# Reading the interface of a minibinder for a RusA family nuclease

The target is a RusA family crossover junction endodeoxyribonuclease from Alphaproteobacteria: MRKPDRYRFDDVRKPDFEFCVSGRPVSAQAKNRLALQSWKRQVGAAAIAAWPGGRDMLRSDLRLHVTHYAERRIADRDNLLKPIQDALQGIVYRDDGQIVDTACNWRNINGSFTVRHVFLSVAVSFSIGVEFLHVRVWTGTGEGDLG

The starting design is a 74-residue minibinder: MEEIEEVEAELKLFLKEFFEEFKEEFKKNKKDVEASLEYIVSNGKGKYLVTFLMRKVENKPPELTFIRKKIDEK

In silico complex, binder last:
């Protein structure tokens, strides 16, 4: 019986892994399969570049948040998550069934907002101002309280 | 083509040093610390003022506020 080191996602533990990837995200419902496959490869490549060398894939339950920074919203934001989850499988985790909490948000890249914790990846991408996603992953347990 | 990559690399190094300095300042003093940074970036759509405000209050995680505004070019 192990004491959970748990956390409350809102109190603010820094994500266990995060990265940014530039580009216009492609929806899971996209008709152009080559564009979708290319997007998944781009996301995977960005994750590999950020992944600490020699680190084992995450084995616990996971929370995944994706923030889309762009000048304009997209209509089918819900459909942005699956390609990203697919792209990270085999890099960050073995099985996307580990993901028990998800969110996808949008922020105007020419706007103002506050983020808990300092992420160099976001600061660089935001300064450049080209459309990008910020992906954050937390480890934990799926048995925590719902807020 | 390589201009964007060079700018990104230089910016990353600059911001990394700035963020590390901010963290060290809090460790030394154990008091609330704020820092800000502003600069202008340009692209084909115009000039933008980018502002970062960093705030660390004891017993809370640090916060980073981002502001990016287009500047009037007249």
């Amino acid at each position: 019986m192990r004491k959970p080191d748990r956390y409350r996602f809102d109190d603010v533990r820094k994500p266990d892994f995060e990265f940014c990837v530039s580009g216009r995200p492609v929806s899971a419902q996209a008709k152009n399969r080559l564009a979708l496959q290319s997007w998944k490869r781009q996301v995977g490549a960005a994750a590999i570049a950020a992944w600490p060398g020699g680190r084992d894939m995450l084995r616990s339950d996971l929370r995944l948040h994706v923030t889309h920074y762009a000048e304009r919203r997209i209509a089918d934001r819900d459909n942005l998550l699956k390609p990203i989850q697919d792209a990270l499988q085999g890099i960050v985790y073995r099985d996307d069934g580990q993901i028990v909490d998800t969110a996808c948000n949008w922020r105007n890249i020419n706007g103002s907002f506050t983020v808990r914790h300092v992420f160099l990846s976001v600061a660089v991408s935001f300064s450049i101002g080209v459309e990008f996603l910020h992906v954050r992953v937390w480890t934990g347990t799926g048995e925590g309280d719902l807020g | 083509m390589e201009e964007i990559e060079e700018v990104e690399a230089e910016l990353k190094l600059f911001l990394k040093e700035f963020f590390e300095e901010f963290k060290e300042e809090f460790k030394k003093n154990k008091k609330d610390v704020e820092a800000s940074l502003e600069y202008i970036v340009s692209n084909g759509k115009g000039k933008y003022l980018v502002t970062f405000l960093m705030r660390k209050v004891e017993n809370k995680p640090p916060e980073l506020t981002f502001i990016r505004k287009k500047i009037d070019e007249k």

The site centers on a target strand, Ser112 to Arg116, and a target helix running from about Leu120 to Ile128, joined by a loop containing His117 and Val118. The binder's third strand pairs with the target strand, while its first helix and the face of its sheet cover the target helix. All structures and binding outcomes here come from computation, and none has been measured.

Each candidate alters the incumbent, the best design so far. Changes are always to binder residues, and target residues are identified as such.

## Phenylalanine 52 to glutamine

What happens when phenylalanine 52, on the second strand against target Ala123 and Phe126, becomes glutamine?

The change is predicted to improve binding, and the candidate becomes the incumbent. Gln52 still touches target Ala123 and forms hydrogen bonds with its backbone and with target Ser127. A slimmer, flexible side chain may suit this spot better than a ring.

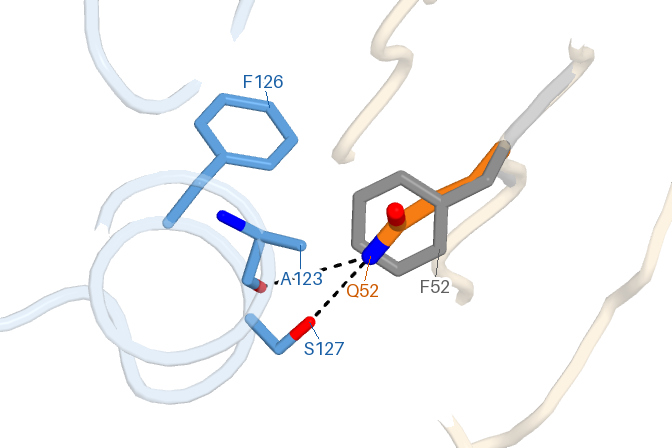
Phenylalanine 52 to glutamine near target Ala123, Phe126 and Ser127, with the old side chain gray, the new one orange and target residues blue. In every panel, a dashed line is a polar contact in that particular model; the text goes by what most predictions agree on, which may be fewer bonds.

## Glutamine 52 to valine, arginine 68 to leucine

Arg68, on the third strand, touches target Phe126 and hydrogen-bonds to target Asn110 and the backbone at Gly111 and Phe126 to Ile128. Can leucine replace it while valine replaces Gln52, beside target Ala123 and Ser127?

The pair is expected to reduce affinity sharply, and no reliable complex emerges. Neither new side chain can form hydrogen bonds, a plausible cause, though their effects cannot be separated.

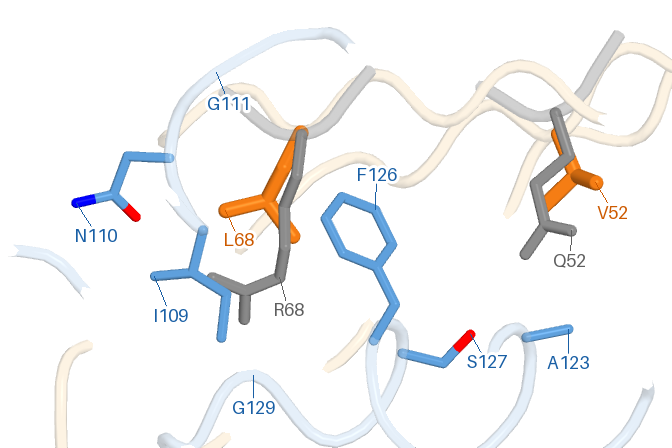
Glutamine 52 to valine and arginine 68 to leucine, with target Asn110, Gly111, Ala123, Phe126 and Ser127.

## Proline 61 to tyrosine, glutamate 63 to tyrosine

Pro61 sits in a loop against target Val12, Arg116 and His117, and Glu63 starts the third strand beside target Thr114. What do tyrosines at both positions do?

They are predicted to be very harmful, leaving the binder's placement uncertain. Bulky rings, or the loss of proline's rigidity, may disturb the approach to the target strand.

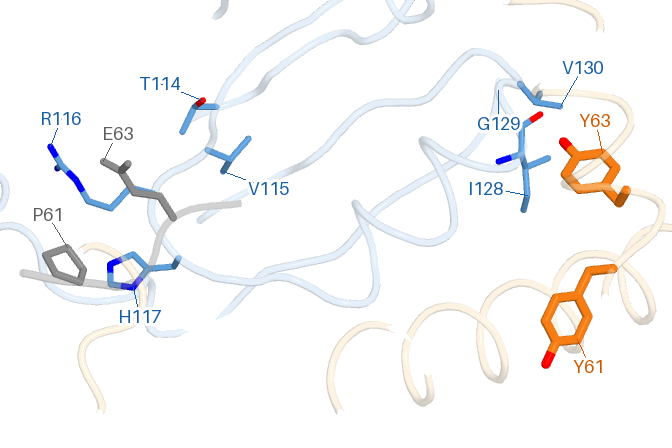
Proline 61 to tyrosine and glutamate 63 to tyrosine, laid onto the earlier pose near target Thr114, Arg116 and His117.

## Glutamate 63 to leucine, leucine 64 to alanine

Glu63 touches target Thr114, and Leu64 pairs through its backbone with target Val115. How do leucine and alanine, respectively, fare here?

Together they are predicted to impair binding severely, with no dependable docking. Alanine can still make backbone bonds, so lost bulk at 64 or lost charge at 63 may be responsible.

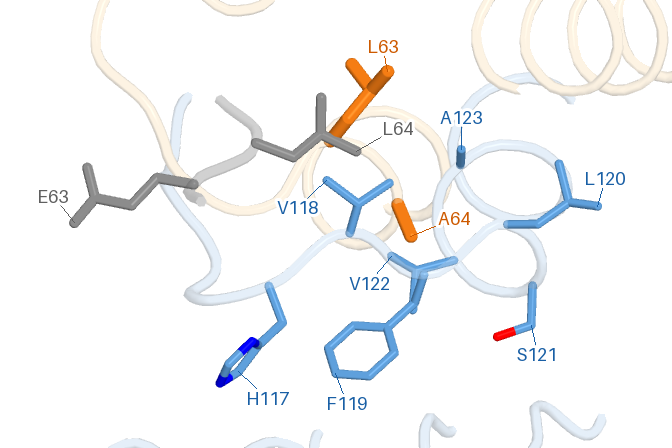
Glutamate 63 to leucine and leucine 64 to alanine, laid onto the earlier pose near target His117, Val118 and Ala123.

## Tyrosine 48 to alanine, proline 62 to glutamate

Tyr48, on the second strand, grazes target Asn110. Pro62, in the loop, rests on target Val118 and shares a backbone hydrogen bond with target His117. What if they become alanine and glutamate?

A large drop in affinity is expected, and the model finds no convincing arrangement. A charged, more flexible loop residue is one suspect, but the missing tyrosine could also matter.

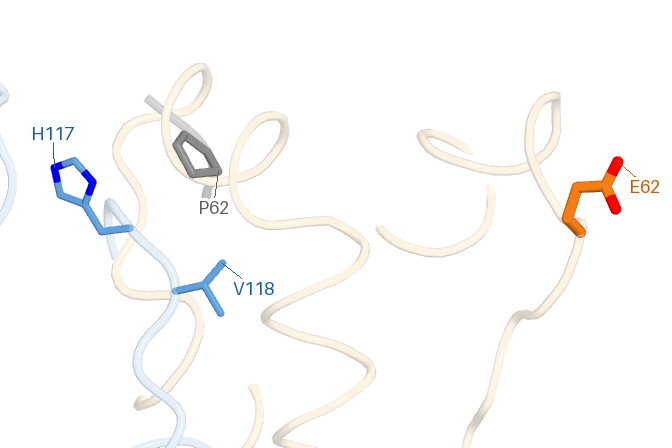
Proline 62 to glutamate, laid onto the earlier pose beside target His117 and Val118.

## Glutamate 63 to aspartate

Does it matter if Glu63, against target Thr114, keeps its charge but loses a carbon?

The shortening is predicted to be harmful. Asp63 touches target Thr114 and Arg116, but Pro61 loses its contact with that arginine and Gln52 no longer nestles against target Ala123. Aspartate's weaker preference for strands may shift the binder.

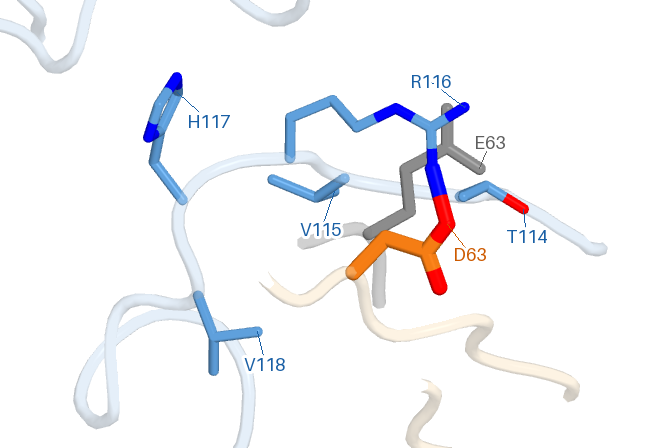
Glutamate 63 to aspartate along the target stretch from Thr114 to Val118.

## Glutamine 52 to methionine

Gln52 hydrogen-bonds to target Ala123 and Ser127. What follows from putting methionine, similar in shape but nonpolar, in its place?

The swap is predicted to be harmless, and the incumbent stays. Met52 touches target Ala123 without those bonds, suggesting that shape matters more here than polarity.

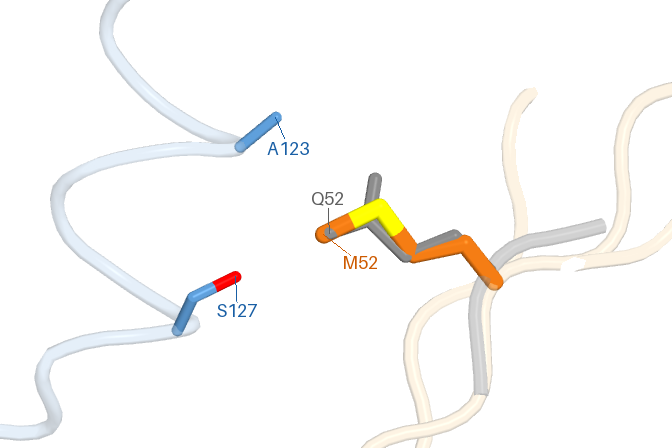
Glutamine 52 to methionine beside target Ala123 and Ser127.

## Lysine 45 to asparagine, phenylalanine 66 to tryptophan

Lys45, in a loop, forms a salt bridge with target Glu71. Phe66, on the third strand, pairs with target Phe113 and nestles among its ring and target Val115, Val122, Ala123 and Phe126. How do asparagine at 45 and tryptophan at 66 compare?

The combination is predicted to impair binding greatly. Trp66 keeps the same partners, but the salt bridge disappears and Gln52 loses target Ala123, despite gains elsewhere that include a bridge from Glu63 to target Arg116. Crowding by the larger ring or the lost charge could be the cause.

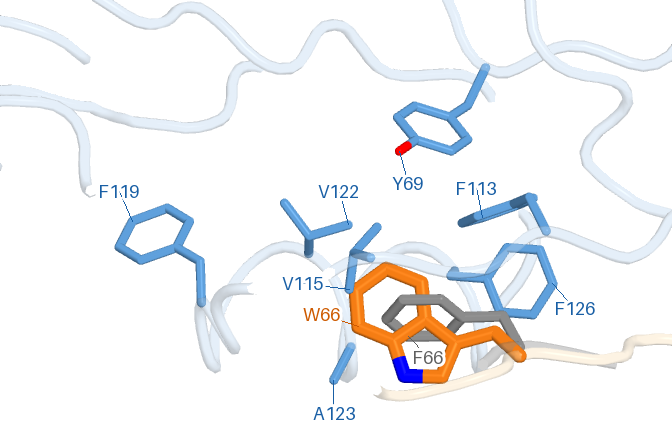
Phenylalanine 66 to tryptophan among target Phe113, Val115, Val122, Ala123 and Phe126.

## Glutamate 8 to aspartate, tyrosine 39 to isoleucine

Glu8, on the first helix, touches target Ile128, while Tyr39, on the first strand, lies against target Ser127 and hydrogen-bonds to it. What comes of aspartate at 8 with isoleucine at 39?

This candidate is expected to reduce affinity. Asp8 keeps its contact, but Ile39 only brushes the serine. Reduced coverage of the target helix may contribute, as may aspartate's poor fit in helices.

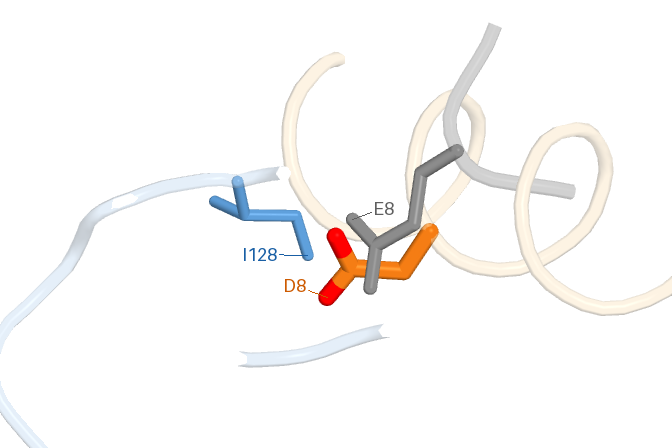
Glutamate 8 to aspartate beside target Ile128.

## Phenylalanine 66 to methionine, isoleucine 67 to serine

Phe66 fills the hydrophobic patch between the target's strand and helix, and Ile67 skims target Gly111, Ser112 and Phe126. What about methionine at 66 and serine at 67?

The pair is predicted to be helpful and is carried forward. Met66 keeps the backbone pairing and touches target Phe113, Val122 and Phe126, giving up Val115 and Ala123, while Ser67 settles against target Ser112. Less bulk may let the strands fit together better, though neither change can be credited alone.

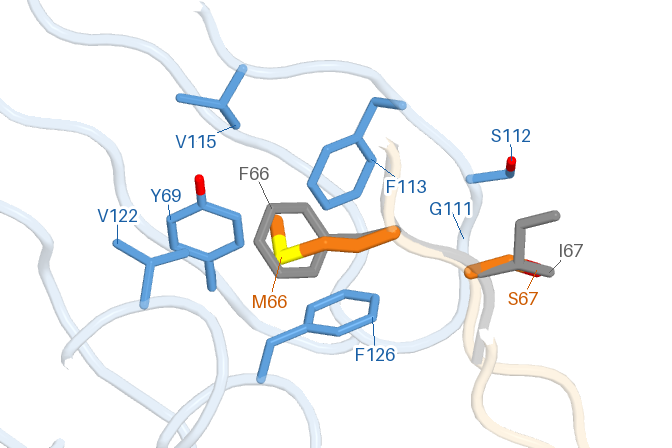
Phenylalanine 66 to methionine and isoleucine 67 to serine, with target Ser112, Phe113, Val122 and Phe126.

## Proline 62 to lysine

Can lysine take over from Pro62, which meets target His117 and Val118?

It is predicted to be very harmful, and the binder has no trustworthy position. A flexible, charged chain may support this loop less well than a ring.

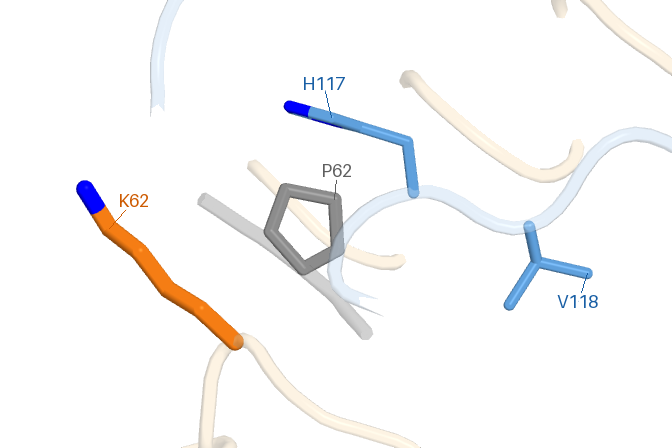
Proline 62 to lysine near target His117 and Val118.

## Leucine 15 to isoleucine, asparagine 29 to alanine

On the first helix, Leu15 lies against target Ala123 and Val124, while Asn29 has no lasting target contact. What do isoleucine and alanine do in their respective places?

Affinity is expected to fall steeply. Ile15 keeps both partners and adds target Leu120, which Lys12 loses, while Leu64 gains target Ala123 and Ala29 stays clear. These modest shifts do not explain so large an effect.

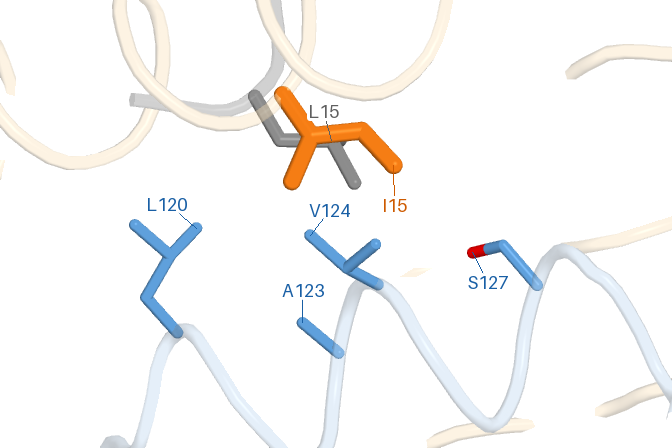
Leucine 15 to isoleucine with target Leu120, Ala123, Val124 and Ser127.

## Tyrosine 48 to histidine, proline 62 to lysine

Suppose histidine replaces Tyr48, lightly touching target Asn110, while lysine replaces Pro62, beside target His117 and Val118. What then?

Binding is predicted to be severely impaired, with no credible complex. Lysine alone did as much, so this says little about histidine.

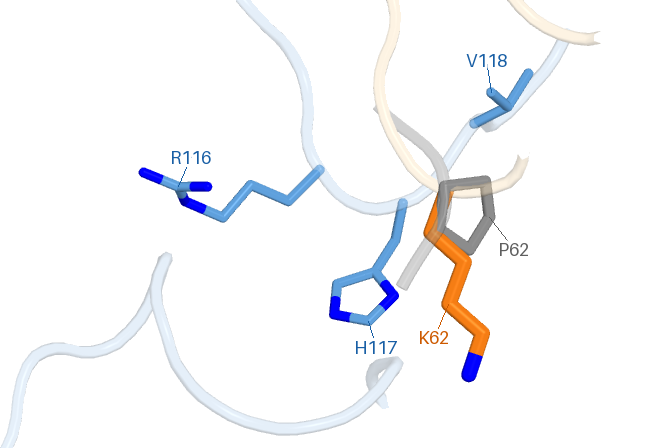
Proline 62 to lysine near target Arg116, His117 and Val118.

## Leucine 53 to threonine

Leu53, on the second strand, makes no persistent contact with the target. What does threonine do there?

It is predicted to be harmless but offers no gain, so leucine stays. Thr53 also remains out of contact, and threonine generally suits strands.

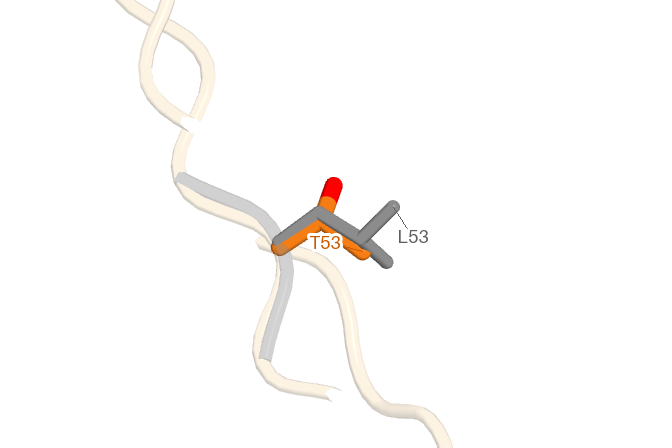
Leucine 53 to threonine, with no target residue close enough to draw.

## Tyrosine 39 to phenylalanine, proline 62 to tryptophan

Tyr39 offers its ring and hydroxyl to target Ser127, and Pro62 adjoins target His117 and Val118. How does the binder respond to phenylalanine at 39 and tryptophan at 62?

The pair is expected to enhance affinity, giving a new incumbent. Phe39 still covers the serine without a hydrogen bond, and Trp62 retains the backbone bond to target His117 but not the Val118 contact. The contacts do not account for the gain, which could come from either change.

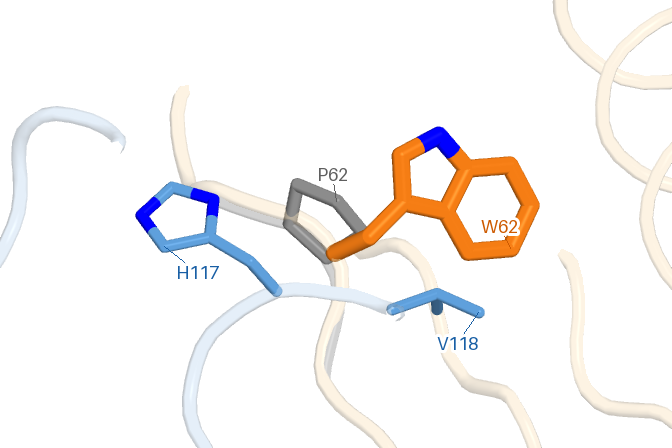
Proline 62 to tryptophan beside target His117 and Val118.

## Isoleucine 4 to glutamate, tryptophan 62 to lysine

Ile4, early in the first helix, is clear of the target, and Trp62 bonds through its backbone to target His117. What results from glutamate at 4 and lysine at 62?

The changes are predicted to impair binding. Glu4 contacts nothing on the target, and Lys62 keeps the bond and touches target Val118. Leu64 slips from that valine to target Ala123, and Leu11 gains target Ser127, suggesting that the binder has shifted.

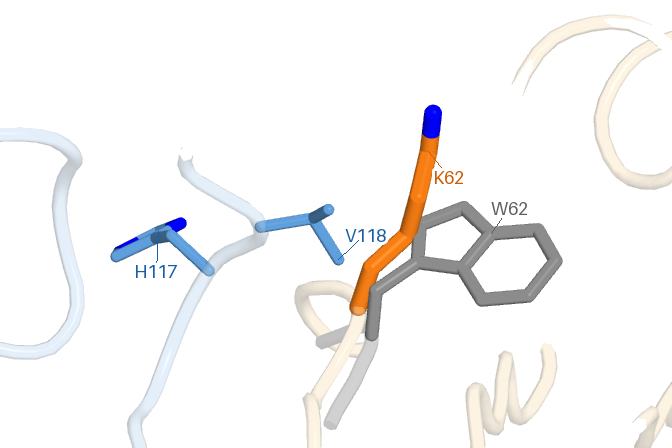
Tryptophan 62 to lysine beside target His117 and Val118.

## Tryptophan 62 to lysine

What does lysine do by itself in place of Trp62, next to target His117?

A large loss of affinity is expected. The backbone bond survives, but Leu64 again trades target Val118 for Ala123. Lysine thus appears sufficient to explain the previous setback, though why it does more harm alone is unclear.

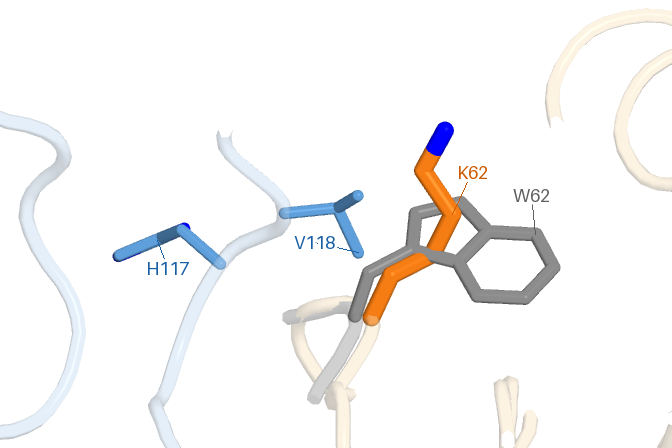
Tryptophan 62 to lysine, with target His117 and Val118.

## Isoleucine 4 to glutamate

And glutamate by itself at Ile4, away from the interface?

Predicted binding is essentially unchanged, and the incumbent stands. Glu4 also stays off the target, which probably explains the tolerance.

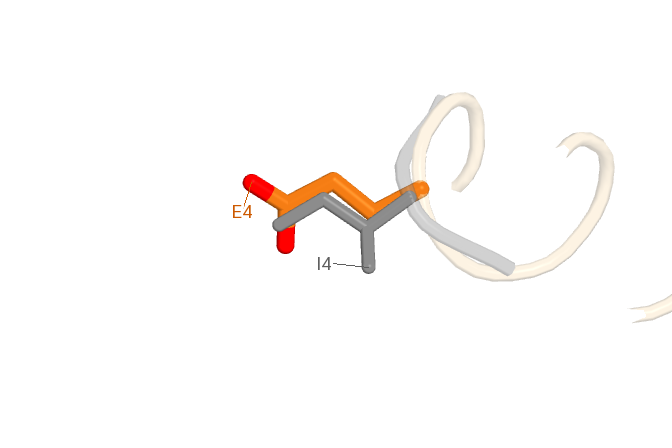
Isoleucine 4 to glutamate, with no target residue near enough to show.

## Tryptophan 62 to glutamate

How does a negative charge fare in place of Trp62, the backbone partner of target His117?

Glutamate is predicted to be harmful, although it keeps that bond and touches target Val118. Both charges fare poorly here, so the loop may prefer an uncharged ring.

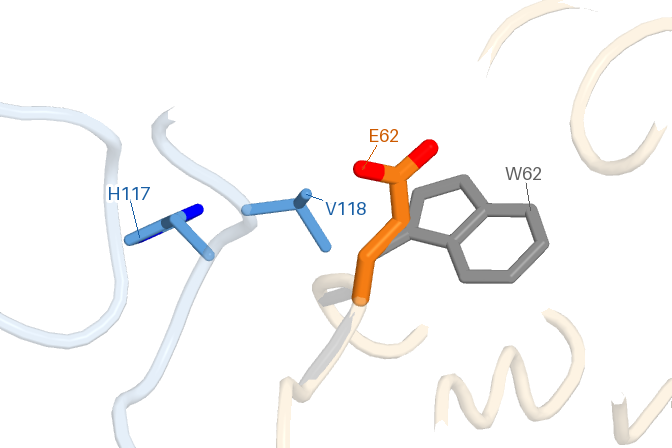
Tryptophan 62 to glutamate beside target His117 and Val118.

## What this target wants

The best design carries Phe39, Gln52, Trp62, Met66 and Ser67, and is predicted to bind far better than the start, with a confidently modelled interface: MEEIEEVEAELKLFLKEFFEEFKEEFKKNKKDVEASLEFIVSNGKGKYLVTQLMRKVENKPWELTMSRKKIDEK

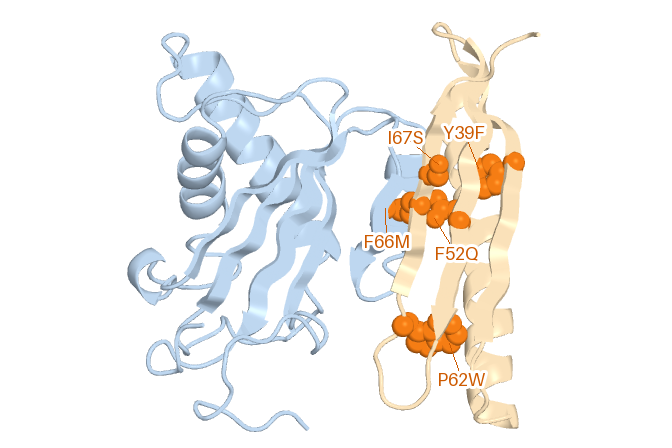
The final complex, with the target pale blue, the binder pale orange and side chains that differ from the start as orange spheres.

The predictions favor a binder whose backbone at 62, 64, 66 and 68 pairs with target His117, Val115, Phe113 and Gly111. Along this edge they favor an uncharged ring at 62, glutamate over aspartate at 63, and methionine at 66 together with serine at 67. Pro61, Leu64, the hydrogen-bonding Arg68 and the Lys45 salt bridge seem worth keeping, although each was replaced only alongside another change.

Against the target helix, the favored design uses nonpolar Leu11, Leu15 and Phe19, an aromatic ring at 39, and a flexible, unbranched glutamine or methionine at 52. Positions 4 and 53 tolerate the polar replacements tried. The clearest thing to avoid is charge at 62, especially lysine. Tryptophan at 66 and isoleucine at 15 or 39 also warrant caution, with the evidence again limited to paired changes.